User: What surface does this minibinder cover on its target, a phage tail assembly protein?
Target: MAITAEAPRGGLVEELGGISYTFVLRIKEIERFEDKHRGVFEFWDSFFERSSKPTSTEIKDLLALGLVGGGLKDQEADAIIEDCSPADYLRLYQIAQAVLGIAFMPDAFASEPKKKVTRKSKQGLKSVK
Starting binder: NDYDVEIIRIPPDDPDVESIEEREDSDGYPYVVVYYKDGTYDETPNYWFAKDGNLYLFFSFPR

This is the structural model for those sequences.
Amino acid sequence: MAITAEAPRGGLVEELGGISYTFVLRIKEIERFEDKHRGVFEFWDSFFERSSKPTSTEIKDLLALGLVGGGLKDQEADAIIEDCSPADYLRLYQIAQAVLGIAFMPDAFASEPKKKVTRKSKQGLKSVK
Amino acid sequence: NDYDVEIIRIPPDDPDVESIEEREDSDGYPYVVVYYKDGTYDETPNYWFAKDGNLYLFFSFPR
């Protein structure tokens, strides 16, 4: 089952608790996030910074809003996210980053991105010989 | 705002990839390393093994 093939442009499909859900952030969902938390571009940048990292409430609210944009009612979306355990937090964090990223840059997830961006090498590891 | 952001999509069985490793840094934060057959690699704590089978890497570069 292809994630991008089952979602509208700018959305994605992922599993929570073994069940597949569609996440979509439209302008309306983004406005709701910003009304409660912070500017969405500041939030996006926070995934890459050591300070001001996303909070658990922000991660959960972004995912719930993604589920609402994907067609669920507010109460249904909240219940799904609240059933996740702390052990799931890394995955929730990663999905939230992806949901926001695909909303901003849908073509980056669908295009052929074969370019390396960091160009590091294996010096000092198995490269001794 | 001060960063350029890049997203790399690595499909399953990518012919340019030698191996993929998930690690933890000294503080316990998870990150991934993608080793390429040309002897280079990418590493990032911002990654996502997607349901579609692709590994997505997110990079931010200071401007």

Expert: It covers a largely hydrophobic helical face, including target Trp44, Phe48, Ala98 and Phe109, a strand around Glu14, and a lysine-rich stretch near the C-terminus. Structures and outcomes here are computed, not measured, with each effect based on a prediction model's score for the interface. Each variant is compared with the working design, the best so far.

User: What happens with binder Glu43 to Val and Phe61 to Met?

Expert: The variant ranks lower. Glu43 forms a salt bridge with target Lys120 and Phe61 rests against Thr118, while neither new side chain keeps a steady contact. Either loss could be responsible.

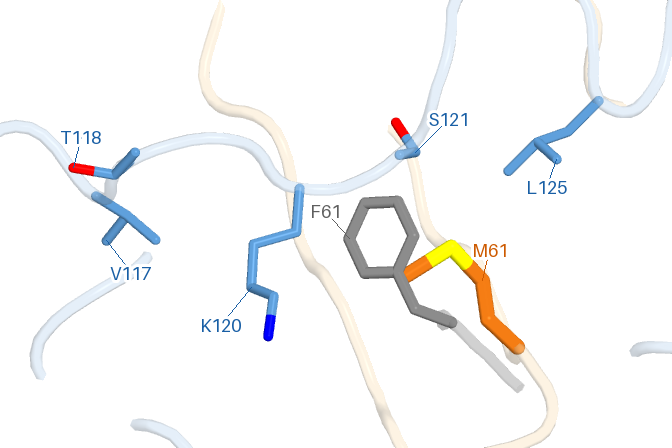
Phe61 to Met near target Thr118 and Lys120, with the old side chain gray, the new one orange and target residues blue. Each close-up shows one of several predicted models, with close polar atoms joined by dashes; the text goes by what most predictions agree on, which may be fewer bonds.

User: And Lys51 to Pro, in a binder loop?

Expert: It comes out behind in the prediction. Proline still touches target Ile3 and Glu14, but the salt bridge to Glu15 and the backbone hydrogen bond to Glu14 disappear, and the binder shifts. Its rigid ring may distort the loop.

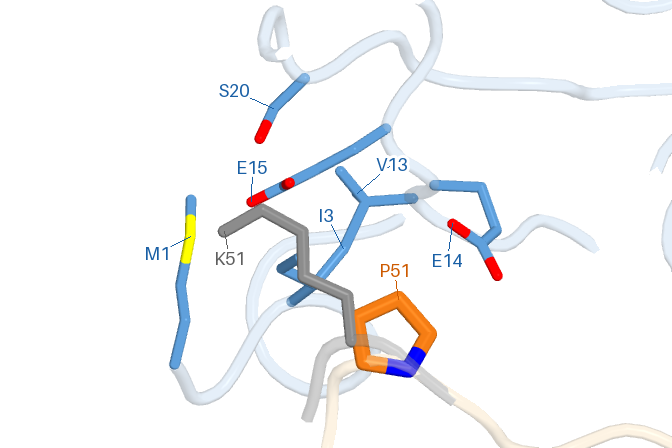
Lys51 to Pro beside target Ile3, Glu14 and Glu15.

User: How does binder Phe58 to Leu fare?

Expert: It ranks far lower, with no reliable placement on the target. Phe58 lies against target Phe48, Gln97, Ala98 and Phe109, and the smaller leucine probably cannot fill that space.

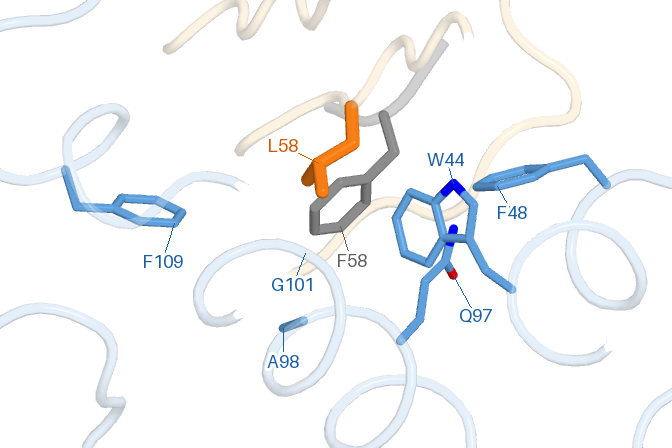
Phe58 to Leu among target Phe48, Gln97, Ala98 and Phe109.

User: What about Thr40 to Tyr, on the binder's fourth strand?

Expert: That is far inferior by the score. Thr40 meets target Lys120, between binder residues that pair with the target's backbone. The variant's position is uncertain, but a bulky ring may disturb that pairing.

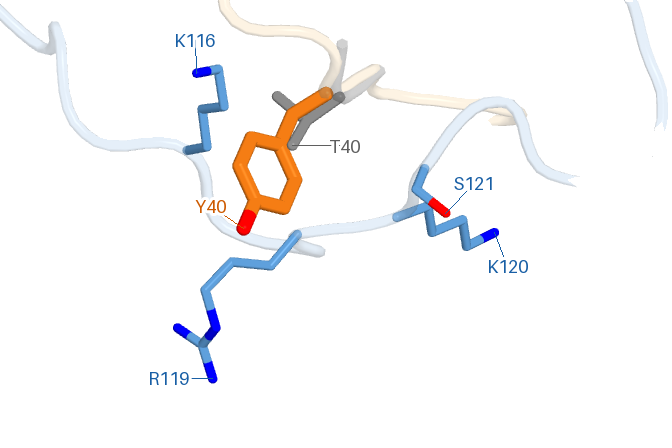
Thr40 to Tyr near target Arg119 and Lys120, with the variant overlaid on the earlier pose.

User: And binder Tyr47 to Val?

Expert: It falls far behind, and the model cannot place it confidently. Tyr47 hydrogen-bonds to target Gln94 through its backbone, which valine could also do, so the contacts leave this unexplained.

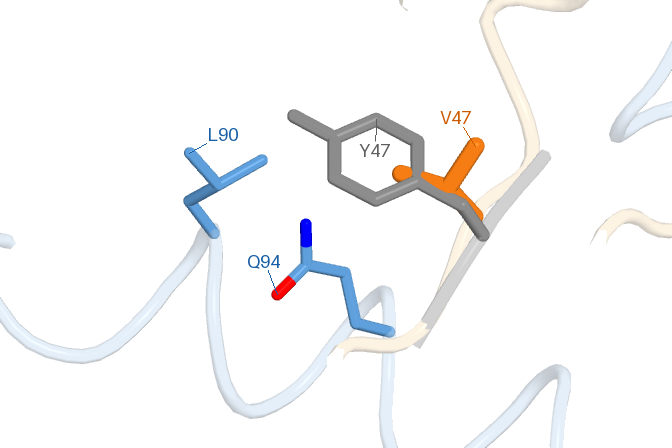
Tyr47 to Val near target Leu90 and Gln94.

User: What do binder Ile7 to Val and Tyr56 to Phe do together?

Expert: The variant ranks about level. The shorter valine keeps target Ala108 and Phe109 but loses Met105, while Phe56 stays against Phe109 and adds Ile3. Both positions remain hydrophobic, though opposing effects could be cancelling. Neither replacement is kept.

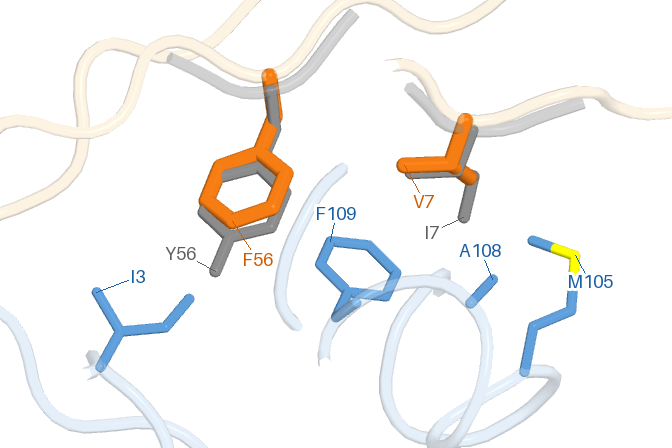
Ile7 to Val and Tyr56 to Phe with target Ile3, Met105, Ala108 and Phe109.

User: What of Ile8 to Leu, on the binder's first strand?

Expert: It ranks much lower and yields no dependable pose. Ile8 leans on target Lys116. Leucine is equally large but lacks the branch next to the backbone that favors strands, which may matter here.

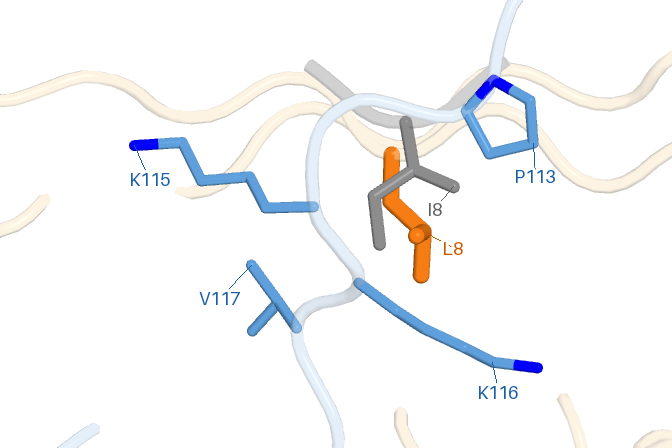
Ile8 to Leu near target Pro113 and Lys116.

User: And binder Ile7 to Thr?

Expert: This is inferior by the score. Threonine loses target Met105 and only grazes Ala108 and Phe109, and the binder moves. Since the similarly sized valine holds those two contacts in its paired variant, polarity is the likelier problem.

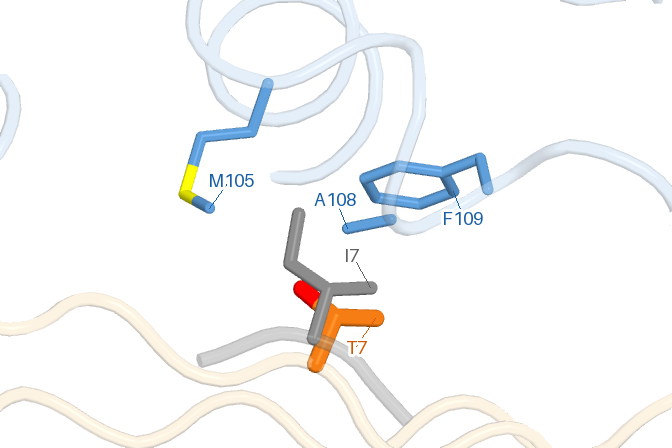
Ile7 to Thr facing target Met105, Ala108 and Phe109.

User: How about binder Asp38 to Gln with Ala50 to Leu?

Expert: The pair comes out far behind, without a trustworthy pose. Asp38, in a loop, has no lasting target contact, and Ala50 just brushes target Glu14. Crowding by leucine or a disturbed loop is possible, but the two cannot be separated.

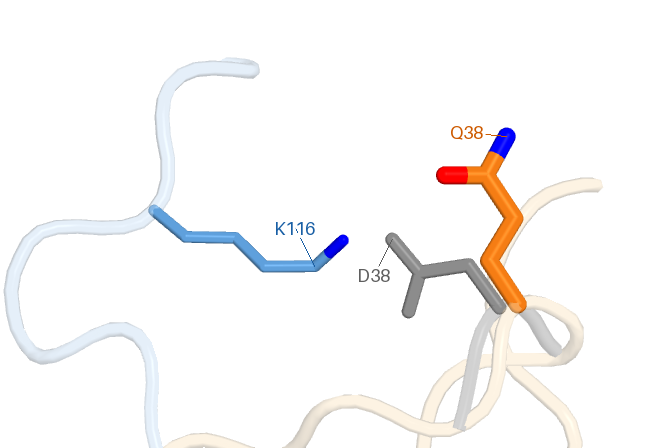
Asp38 to Gln near target Lys116, with the variant overlaid on the earlier pose.

User: What does binder Tyr56 to Ile do?

Expert: It ranks lower. Isoleucine still touches target Phe109, although binder Asp42 loses its hydrogen bond to Thr118 elsewhere. A flat ring may fit against Phe109 better than a branched chain.

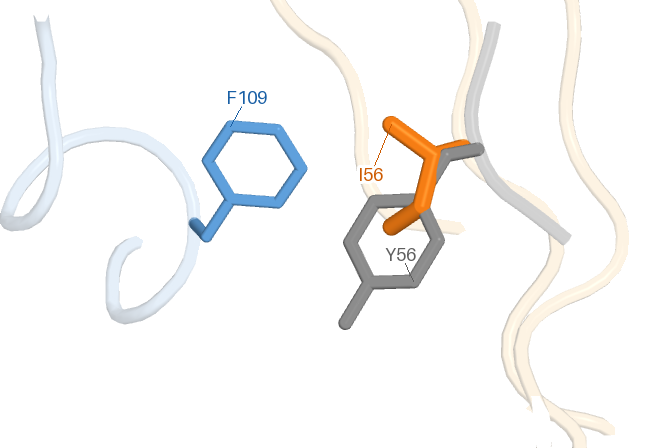
Tyr56 to Ile beside target Phe109.

User: And binder Lys51 to Phe?

Expert: It ranks higher and becomes the working design. Phenylalanine gives up target Ile3 and the Glu15 salt bridge, but lies along Val13, Glu14 and Glu15. Unlike proline, it preserves the backbone hydrogen bond to Glu14. That bond and broad packing appear to matter more than charge.

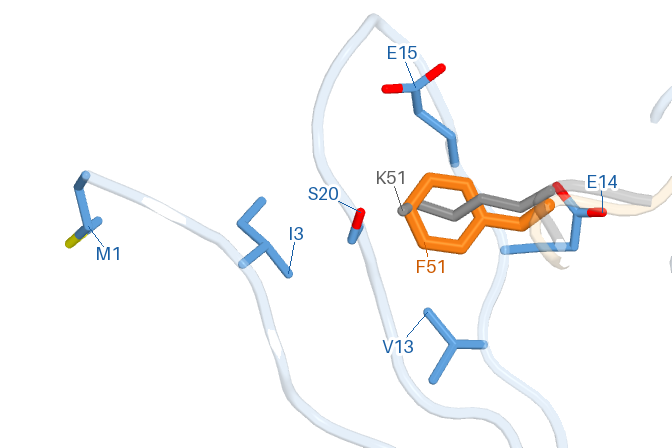
Lys51 to Phe beside target Val13, Glu14 and Glu15.

User: With Phe51 in place, what about binder Tyr56 to Phe?

Expert: The variant is far inferior by the score, and its placement is unresolved. Tyr56 sits against target Phe109, and only its hydroxyl is removed. The same replacement ranks level alongside Val7 and Lys51, so its effect seems to depend on context, for reasons the contacts do not show.

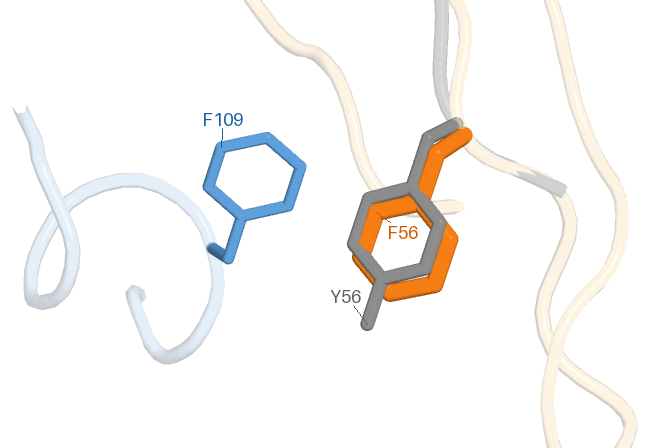
Tyr56 to Phe beside target Phe109, with the variant overlaid on the earlier pose.

User: How do binder Val5 to Leu and Gly39 to Lys fare?

Expert: They come out far behind, in a different pose. Position 5 moves from target Trp44 and Phe48 to Ala98 and Phe109. Position 39 loses its backbone hydrogen bond with Lys122 and merely skims Val128 and Lys129. Either added bulk or the loss of glycine's flexibility could drive this.

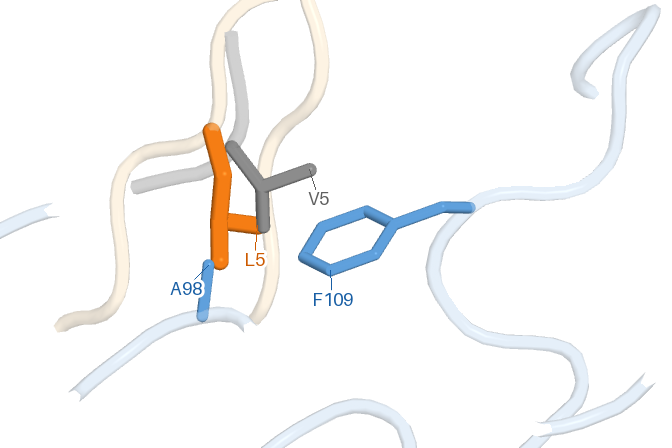
Val5 to Leu near target Ala98 and Phe109, with the old binder overlaid on the new pose.

User: And Ser60 to Pro, on the binder's sixth strand?

Expert: It ranks far lower, with no convincing arrangement of the complex. Ser60 touches target Phe48. Proline lacks a backbone NH and may disrupt the strand that also carries binder Phe58.

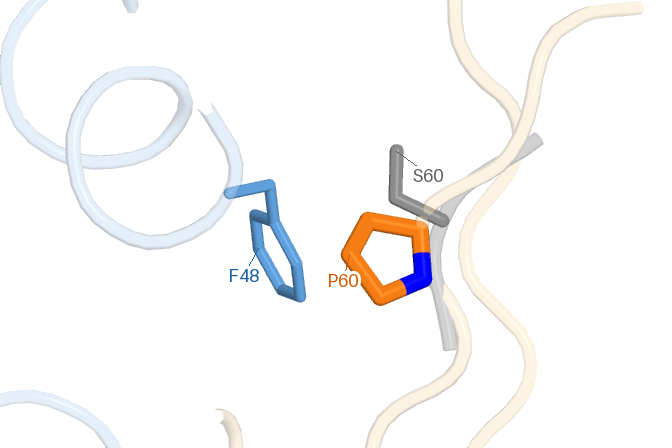
Ser60 to Pro beside target Phe48, with the variant overlaid on the earlier pose.

User: What about binder Asn46 to His with Ala50 to Val?

Expert: That is greatly inferior by the score, and the pose is uncertain. Asn46 fits against target Phe48 and hydrogen-bonds to Gln97, while Ala50 lightly touches Glu14. Both replacements add bulk where room may be limited, and neither can be singled out.

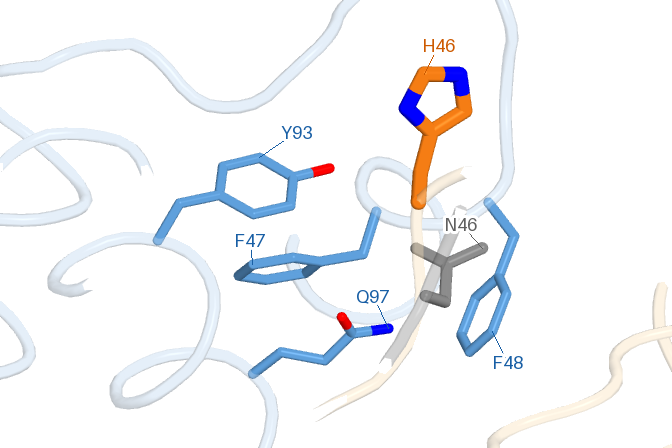
Asn46 to His near target Phe48 and Gln97, with the variant overlaid on the earlier pose.

User: And binder Pro30 to Ile with Tyr56 to Gln?

Expert: The variant lands far behind, lacking a reliable pose. Pro30 contacts target Leu90, and Tyr56 contacts Phe109. A polar glutamine plausibly suits that aromatic neighbor poorly, but losing the proline could also contribute.

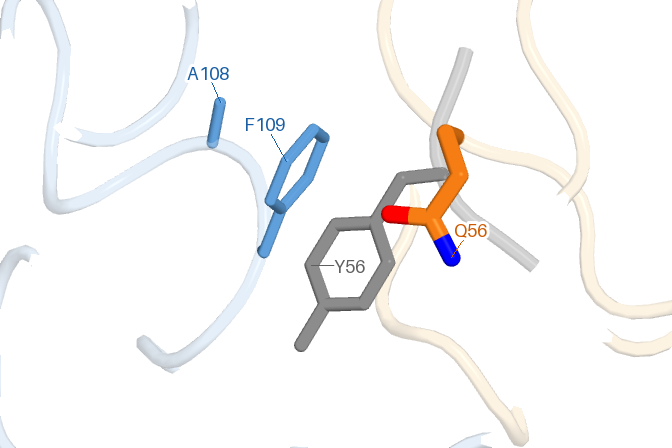
Tyr56 to Gln near target Ala108 and Phe109.

User: What happens with binder Asn1 to His and Ile8 to Val?

Expert: It comes out ahead, and both replacements enter the working design. Asn1 only grazes target Asp45, whereas histidine settles against Phe41, and binder Asp2 gains a backbone hydrogen bond to Asp45, despite sitting near the like-charged Glu49. Position 8 trades a faint contact with target Lys114 for faint ones with Pro113 and Thr118, keeping the branching that leucine lacks. The N-terminal contacts may explain the gain, but neither replacement is tested alone.

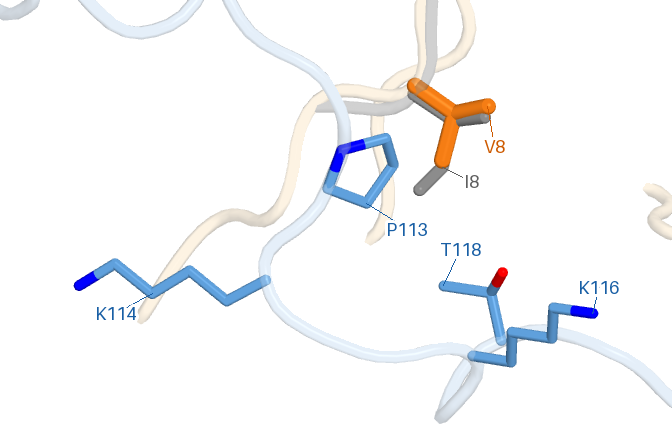
Ile8 to Val near target Pro113, Lys114 and Thr118.

User: Which design is best overall?

Expert: The one combining Asn1 to His, Ile8 to Val and Lys51 to Phe. It ranks far higher than the start, with a confidently predicted interface.
Final binder: HDYDVEIVRIPPDDPDVESIEEREDSDGYPYVVVYYKDGTYDETPNYWFAFDGNLYLFFSFPR

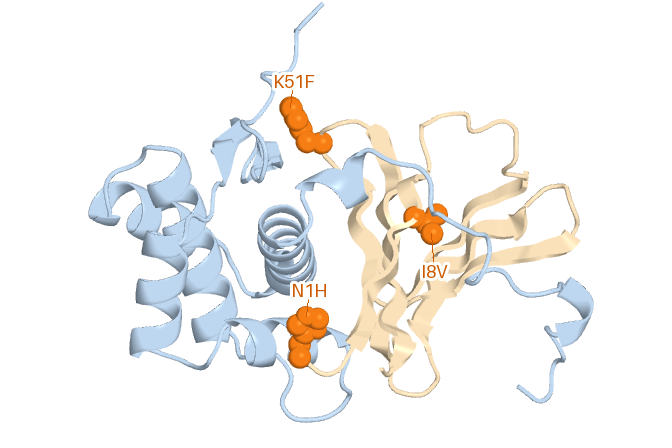
The final complex, with the target pale blue, the binder pale orange and side chains that differ from the start as orange spheres.

User: So what does this target want from a binder?

Expert: The predictions favor hydrophobic cover for the helical face, with binder Phe58 between target Phe48 and Phe109, and Tyr56 and a nonpolar residue 7 against Phe109. Along the target's strand, they favor Phe51 with its backbone bond to Glu14.

The best design also retains binder Trp48, which spans target Leu12, Glu14, Ala98 and Phe109 but is never varied. Binder Asn46 hydrogen-bonds to target Gln97, Gly39 and Tyr41 pair with the backbone of target Lys122 and Lys120, and binder Glu43 meets Lys120's charge.

The predictions favor keeping Tyr47, Thr40 and a residue branched next to the backbone at position 8. They disfavor proline at 51 or 60, leucine at 58, threonine at 7 and, less certainly, extra bulk at 50.